# Substitutions in a nanobody modelled against an N-acetylmuramoyl-L-alanine amidase

The target is an N-acetylmuramoyl-L-alanine amidase from Actinomycetes, a type of enzyme that cleaves bacterial cell-wall peptidoglycan.

Target sequence: MERTTPFPSRRGLLMGTALAAVPYALFPDARAAARPQAVDHPGAAWHPASRSNYTPSNRPRAHPLHYVVVHVAQTTYSGTLSVFRNPRTKVSAHYVVRSSDGHVAQCVRETDIAWHAGNWDYNTRSIGIEHEGWASRPKYFTDAMYQRSARLTAAICARYDIPRNRAHIIGHHEVPGSDHTDPGRHWDWKRYMRLVDKYA

Starting nanobody sequence: EVQLVESGGGLVQTGGSLRLSCTASGSISSFLFIGWYRQVPGTQYELVAGINIFGLIGYEDSVKGRFTISRDNAKNTLYLQMNSLKPEDTGMYYCAGNRPGGGPRSWGQGTQVTVSS

Predicted complex (target, then binder):
């Protein structure tokens, strides 16, 4: 059974120096510039995970990105955000997609390593997308969710030159050594991949 | 490390009932998710039913209405009441879950359920 252990977060990764990395038009409005940097996907809402639940990095420089990993949360949208916000849980993903309307939250910057795959190598080389609901209840896999998740995945693949195929866009159960079963048999991979190509 | 031990499996006729128990060596309520999995020969593990840290429950469609998952936090025990059993419910049943703090997922050793026609 593969370990699912997230790596310890580093204390003191240099949040104090982060302000120096925001020189856009050298702050024509610091409040406006403060933080479009919080989201990598336009239109996503920023709902940060605890610093204790991910590893700061400088991807893709430190670790090339090769995968998008699809997850199902086994809980509600707000419950998922709460789990990622709680520093004791030691789990996170980059994005959470709401079932009812496909609304996207971003919880971890794409340059940073979210703790989602249960396999450190895959955490370092992937973007994790969490989907509201239960893998056993296909009613949560709505058209809105498929559409908005596929648009997000297409954008990520374009951003990092990730091939749009099932070898690189995978379920959590397909991560080597995974003891997870999501997204489960009700996730319509044929539909999802068609949509990813549509939004490419 | 939290240990999980299953019991309650056995041989039963179609239409019968079994109650599986999973006793944890530590707090069962602290799991981010804990549930019952089964492995039917020739297939991957299938999540049958689970409870998340908020106490919300999900069932696989094929068992909904027939199986009931419950948790006794005082006894650190997870249960699966299985009613109206069918031959396709035959398999090895495992209790498994993940805890905060980053360790590997906890798995029991499994209990066999065999449903004869």
């Amino acid at each position: 059974m593969e370990r699912t252990t997230p790596f310890p977060s580093r204390r003191g990764l240099l949040m104090g120096t982060a302000l120096a990395a925001v020189p856009y038009a050298l702050f024509p409005d610091a409040r406006a510039a403060a933080r479009p940097q919080a989201v990598d996907h336009p239109g996503a809402a920023w709902h940060p995970a605890s610093r204790s639940n991910y590893t700061p990095s400088n991807r893709p420089r430190a670790h090339p990105l090769h995968y998008v990993v699809v997850h199902v949360a086994q809980t509600t949208y707000s419950g998922t955000l709460s789990v990622f916000r709680n520093p004791r849980t030691k789990v996170s993903a980059h994005y959470v997609v709401r079932s009812s309307d496909g609304h996207v939250a971003q919880c971890v910057r794409e340059t940073d390593i979210a703790w989602h795959a249960g396999n450190w190598d895959y955490n370092t080389r992937s973007i994790g997308i969490e989907h509201e609901g239960w893998a056993s209840r296909p009613k949560y896999f709505t058209d809105a969710m498929y559409q908005r998740s596929a648009r997000l995945t297409a954008a990520i693949c374009a951003r990092y030159d990730i091939p749009r195929n099932r070898a690189h866009i995978i379920g959590h159960h397909e991560v080597p050594g995974s003891d997870h079963t999501d997204p489960g048999r009700h996730w319509d991979w044929k539909r999802y991949m068609r949509l990813v190509d549509k939004y490419a | 490390e939290v240990q999980l031990v299953e019991s309650g499996g056995g041989l039963v006729q179609t239409g019968g009932s079994l109650r599986l128990s999973c006793t944890a060596s530590g707090s069962i309520s602290s799991f981010l998710f804990i549930g019952w999995y089964r492995q039917v020969p020739g297939t991957q593990y299938e999540l049958v039913a689970g409870i998340n840290i908020f106490g919300l429950i999900g069932y696989e469609d094929s068992v909904k209405g027939r199986f009931t998952i419950s948790r006794d936090n005082a006894k650190n025990t997870l249960y699966l009441q299985m009613n109206s059993l069918k031959p396709e419910d035959t398999g090895m049943y495992y209790c498994a879950g993940n805890r905060p703090g980053g360790g590997p997922r906890s798995w029991g050793q499994g209990t066999q359920v065999t449903v004869s026609s």

The site consists mostly of target loops, including Gln74–Thr76, Arg88–Val91 and Gly177–Thr181, with some helical residues such as Gly79 and Val83. Both chains are numbered sequentially, without an antibody numbering scheme. All structures here are computed, so every effect on binding is a prediction rather than a measurement. Each candidate is compared with the parent, the best design up to that point.

## N52S, G101Q and R105Y

This triple substitution ranks worse than the starting nanobody and yields no reliable pose. In the parent, CDR2 residue Asn52 hydrogen-bonds to the target's Gln74 backbone and Thr75, while CDR3 residue Arg105 bonds to the target's Asp179 backbone. Serine and tyrosine may not reproduce these bonds, and glutamine may restrict the loop.

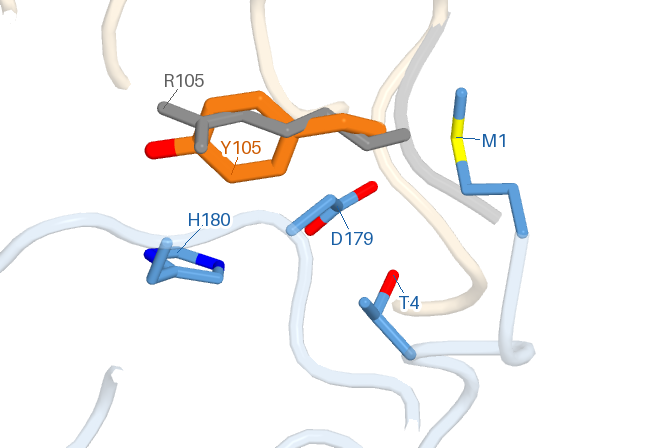
R105Y overlaid on the parent's pose near target Asp179 and His180, with the old side chain gray, the new one orange and target residues blue. The close-ups each come from a single predicted structure, whose polar contacts are dashed; the text follows the consensus of the predictions, so the two can differ.

## R105M

R105M alone is predicted to be deleterious, and the binder's placement becomes uncertain. Methionine could mimic arginine's packing against target Asp179 and His180, but not its side-chain hydrogen bond, which this parent may need.

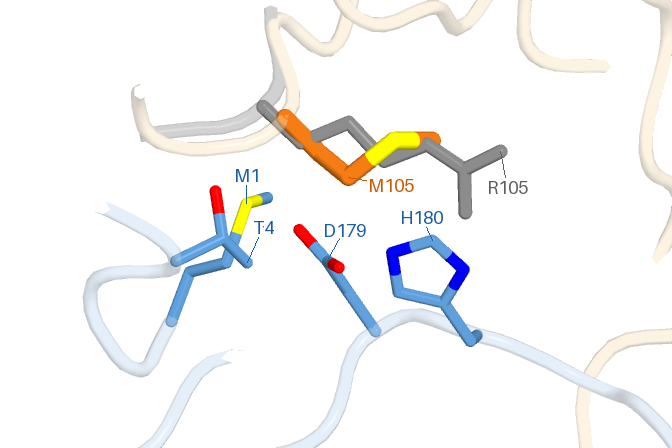
R105M overlaid on the parent's pose near target Asp179 and His180.

## L32Y and G103T

The candidate carrying L32Y and G103T ranks worse, with no dependable docking. In the parent, CDR1 residue Leu32 rests against target Thr89 and Val91, where tyrosine may be too bulky. Gly103 has no persistent contact, but threonine could stiffen CDR3.

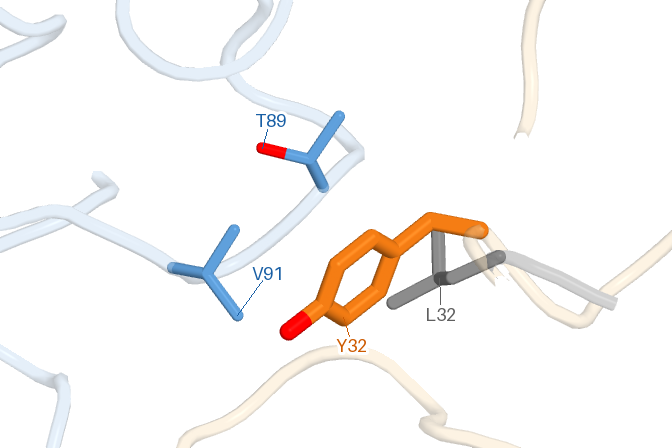
L32Y beside target Thr89 and Val91.

## F54L and R105K

With F54L and R105K, the modelled interaction gets weaker and the pose is unresolved. Leucine offers less surface than Phe54 to the target helix at Gly79 and Val83. Lysine retains Arg105's charge but not its hydrogen-bonding geometry. Either could be responsible.

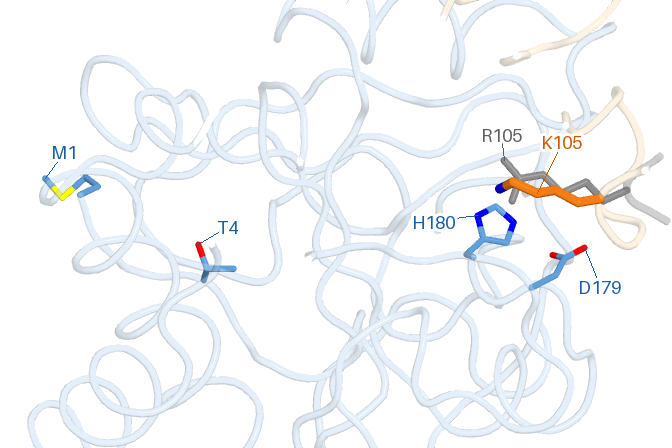
R105K beside target Asp179 and His180.

## F54V, G101E and G103Q

These three substitutions rank worse together, again without a trustworthy pose. Valine shrinks the binder's contact residue at the helix, while replacing two glycines that hardly meet the target may limit CDR3's conformations.

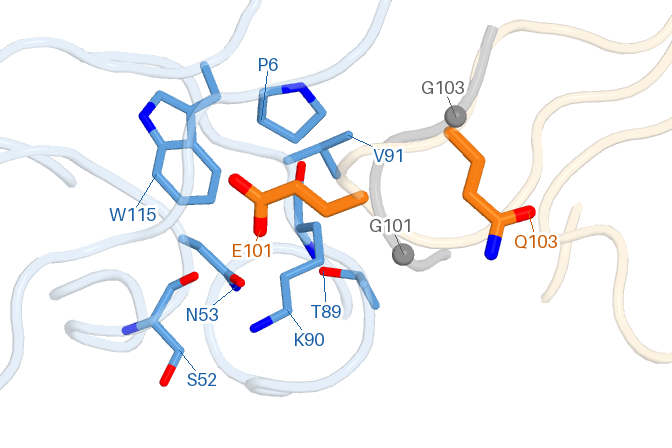
G101E and G103Q overlaid on the parent's pose near target Thr89, Lys90 and Trp115.

## L32K, F33W and G58D

This combination is predicted to be deleterious, and no convincing complex forms. It puts a charge where Leu32 meets target Val91, enlarges the ring lying against target Gln74, and adds an acid near target Trp134. Their effects cannot be separated.

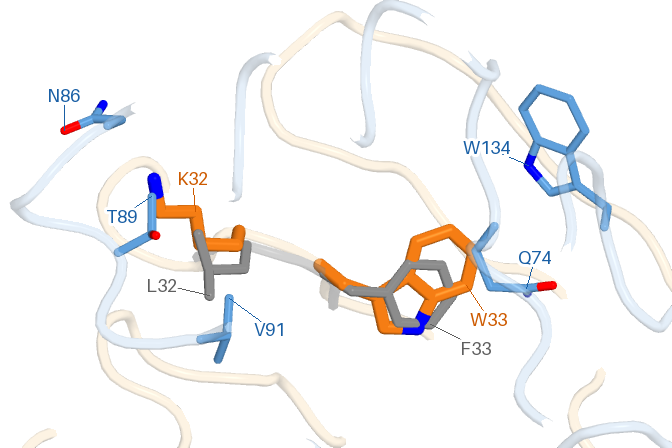
L32K and F33W with target Gln74, Thr89 and Val91.

## L32I, Y59S and G102W

The candidate with L32I, Y59S and G102W ranks far better and becomes the parent. Gly102 only grazed target Lys90, whereas Trp102 lies against target Trp115 and Trp120. Ile32 makes lighter contact than leucine did, and Ser59 lacks Tyr59's backbone hydrogen bond to target Ser136. The new aromatic packing is the likeliest source of the gain, although this candidate does not isolate it.

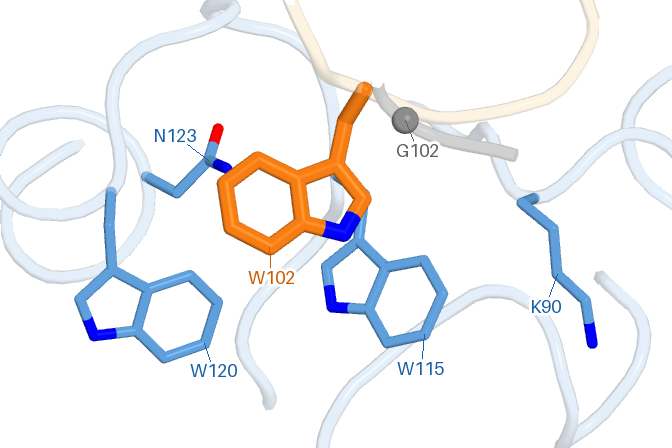
G102W among target Lys90, Trp115 and Trp120, with the parent overlaid on the new pose.

## N98D

N98D is predicted to be beneficial and is retained. In CDR3, Asn98 scarcely reached target His180, but aspartate, a good acceptor, hydrogen-bonds to it. This apparently outweighs the loss of Arg105's bond to the target's Asp179 backbone.

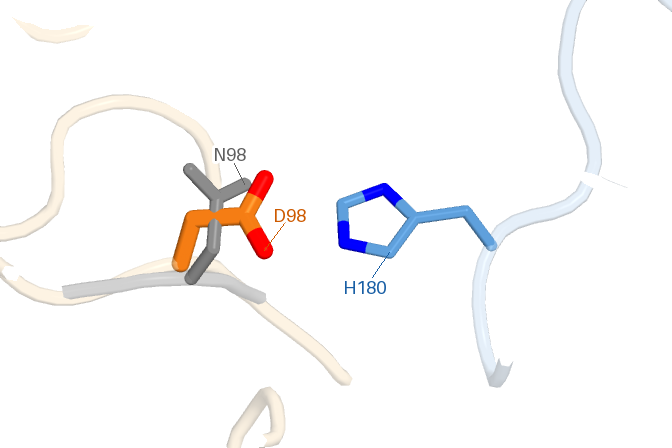
N98D beside target His180.

## R105M

On this parent, R105M makes the modelled interaction stronger and is carried forward. Methionine preserves the packing on target Asp179 and His180, while its backbone hydrogen bond shifts from Asp179 to Ser178. Binder residues Ile32, Pro104 and Trp107 gain packing on target Val91, Ser178 and Thr181, respectively. The contrast with the earlier R105M suggests that arginine becomes dispensable once other contacts secure CDR3.

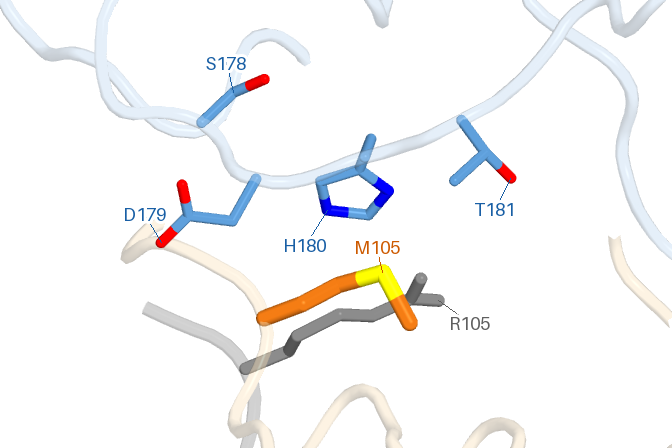
R105M along target residues Ser178 to Thr181.

## D98H and P104L

Together, D98H and P104L rank better, and both enter the parent. His98 keeps the packing on target His180 without aspartate's hydrogen bond, and Leu104 lies against target Asp179, whereas proline met Ser178. Trp102 gains packing on target Gly118 and Asn119, and the Gly103 backbone bonds to His180. Although Met105 and Trp107 each lose a hydrogen bond to the target backbone, the loop appears to seat more favorably overall.

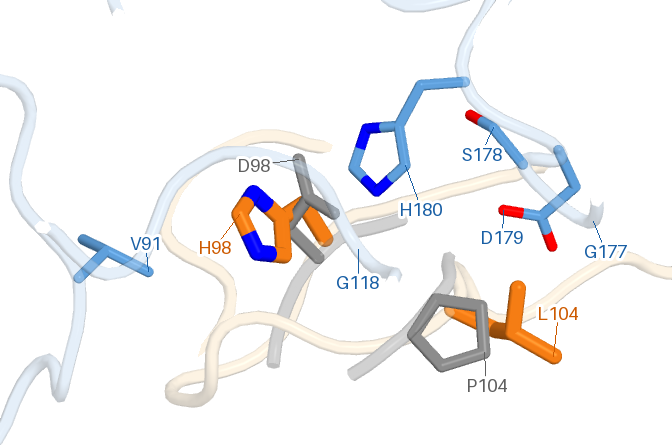
P104L and D98H with target Ser178, Asp179 and His180.

## S59E

S59E is predicted to be neutral, so the parent keeps serine. Both residues only brush target Ser136 and Arg137, and glutamate forms no salt bridge with the arginine.

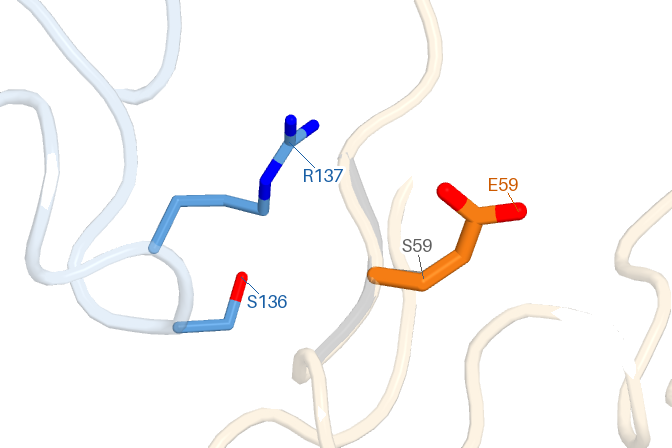
S59E near target Ser136 and Arg137, with the parent overlaid on the new pose.

## G58R and S59G

This pair ranks far worse and leaves the pose undetermined. Both CDR2 positions have only marginal contacts in the parent. Arginine might crowd target Trp134 or repel target Arg137, while the new glycine might loosen the binder's backbone.

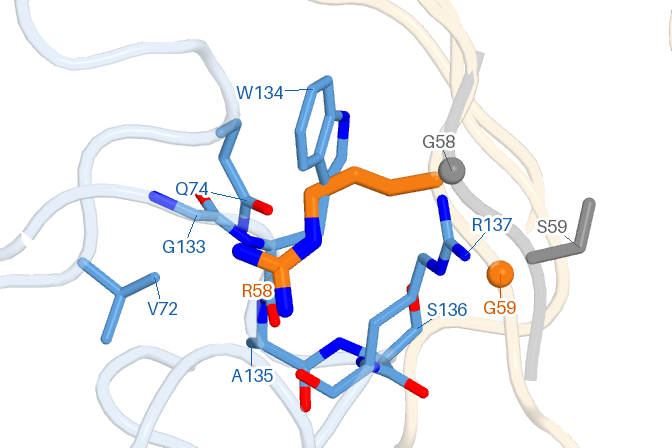
G58R and S59G overlaid on the parent's pose near target Trp134, Ser136 and Arg137.

## W102Y

With W102Y, the modelled interaction gets much weaker, and no reliable placement emerges. The parent's Trp102 spans target Arg3, Trp115, Gly118, Asn119 and Trp120, and forms a backbone hydrogen bond with Gly118. Tyrosine's single ring probably cannot cover this surface.

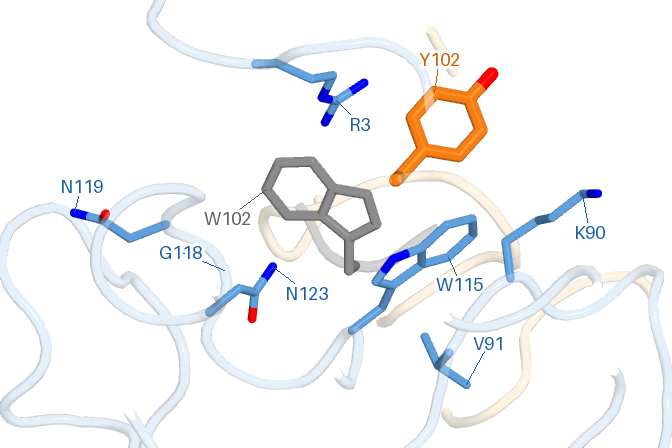
W102Y overlaid on the parent's pose near target Trp115, Gly118 and Asn119.

## F54Y

F54Y is predicted to be strongly deleterious, with the docking left uncertain. Phe54 fits against target Gly79 and Val83, where an added hydroxyl may clash or be buried without a partner.

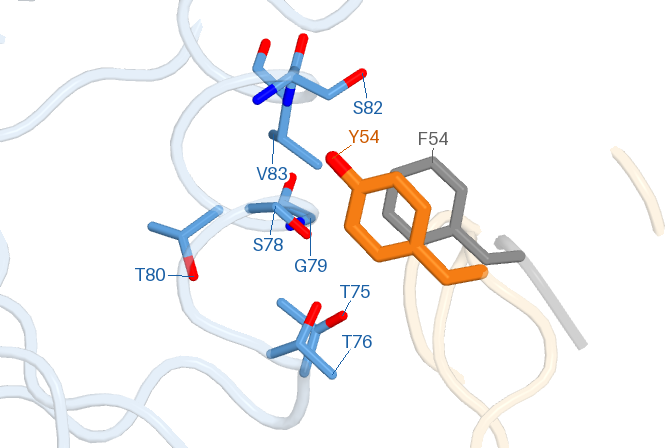
F54Y overlaid on the parent's pose near target Gly79, Ser82 and Val83.

## P100E

The P100E candidate ranks far worse. Proline rests on target Thr89, whereas glutamate lies against Lys90 without forming a salt bridge. Trp102 loses its packing on target Gly118 and Asn119, and Leu104 its packing on Asp179, suggesting that proline's rigidity organizes CDR3.

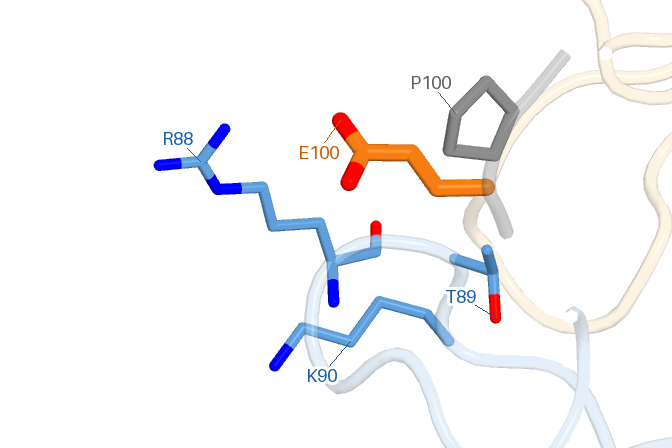
P100E beside target Arg88, Thr89 and Lys90.

## L56V, G101S and L104I

Despite their conservative chemistry, these substitutions make the modelled interaction much weaker. Val56 still packs on target Trp134, but Ser101 lacks glycine's backbone bond to target Thr89, and Ile104 gives up leucine's packing on Asp179. Ile32 loses packing on Thr89, and Trp102 on Gly118 and Asn119. Trp107 regains a bond to the Asp179 backbone, apparently too little to offset the disturbance of CDR3.

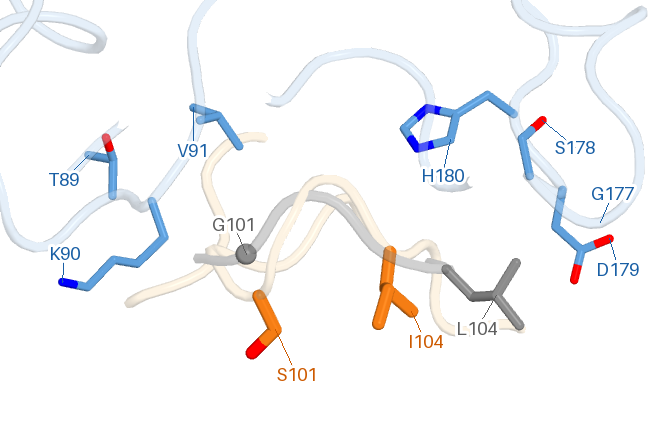
L104I and G101S with target Thr89, Asp179 and His180.

## W102D

W102D ranks far worse and produces no dependable pose. A small, charged side chain is poorly suited to replace the indole against target Trp115 and Trp120, consistent with a need for broad aromatic contact.

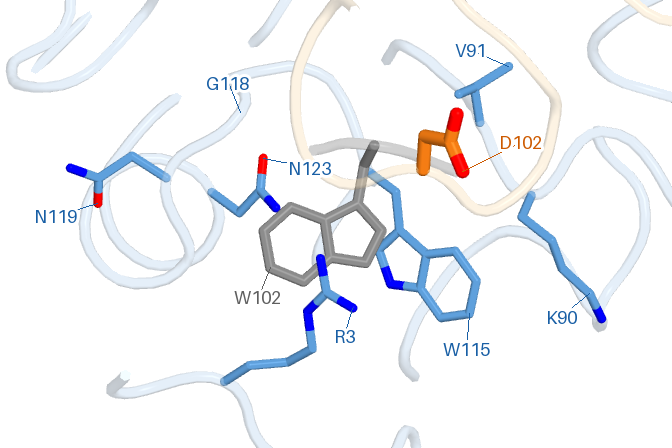
W102D overlaid on the parent's pose near target Trp115, Gly118 and Asn119.

## G103P

G103P is predicted to be strongly deleterious. Glycine's backbone hydrogen bond to target His180 disappears, plausibly because proline has no amide hydrogen and restricts the turn. Neighboring Trp102 also loses its packing on target Trp115 and Gly118 and its backbone bond to Gly118.

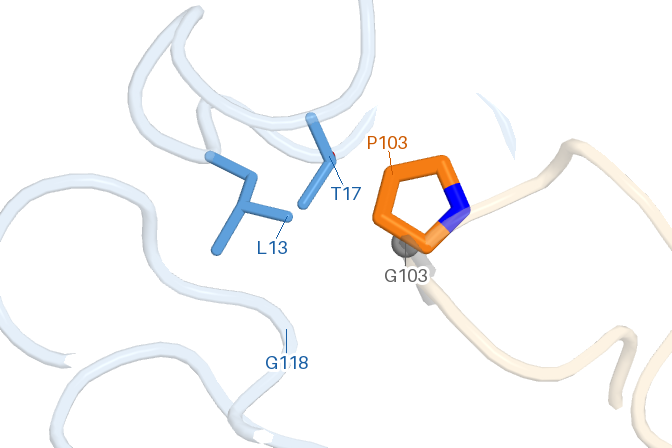
G103P with target Leu13, Thr17 and Gly118, with the parent overlaid on the new pose.

## The resulting design and what the target favors

The best design carries L32I, Y59S, N98H, G102W, P104L and R105M. It ranks far better than the starting nanobody, and its interface is predicted with confidence.

Final nanobody sequence: EVQLVESGGGLVQTGGSLRLSCTASGSISSFIFIGWYRQVPGTQYELVAGINIFGLIGSEDSVKGRFTISRDNAKNTLYLQMNSLKPEDTGMYYCAGHRPGWGLMSWGQGTQVTVSS

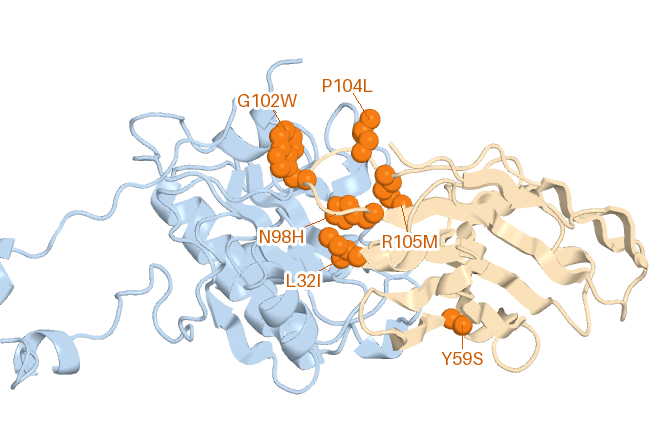
The final complex, with the target pale blue, the binder pale orange and side chains that differ from the start shown as orange spheres.

The predictions favor an interface centered on the binder's CDR3, with tryptophan at position 102 against target Trp115 and Gly118–Trp120. Pro100 and Gly103 appear to hold it in place, while Gly101 bonds to the target's Thr89 backbone. Along target Asp179–His180, the models favor His98 and Leu104, tested only together, and Met105, which helps only in the later background.

Outside CDR3, the favored design places the binder's Phe54 against the target helix, aliphatic Ile32 against Thr89 and Val91, and polar Asn52 against Gln74 and Thr75. Framework residues Glu46 and Glu60 form salt bridges with target Arg185, although neither is varied. Binder position 59 accepts serine or glutamate.

The predictions argue against smaller side chains at binder position 102, tyrosine at 54, glutamate at 100 and proline at 103. Replacing Gly58 or Gly101 also looks risky, though that evidence comes only from combined substitutions.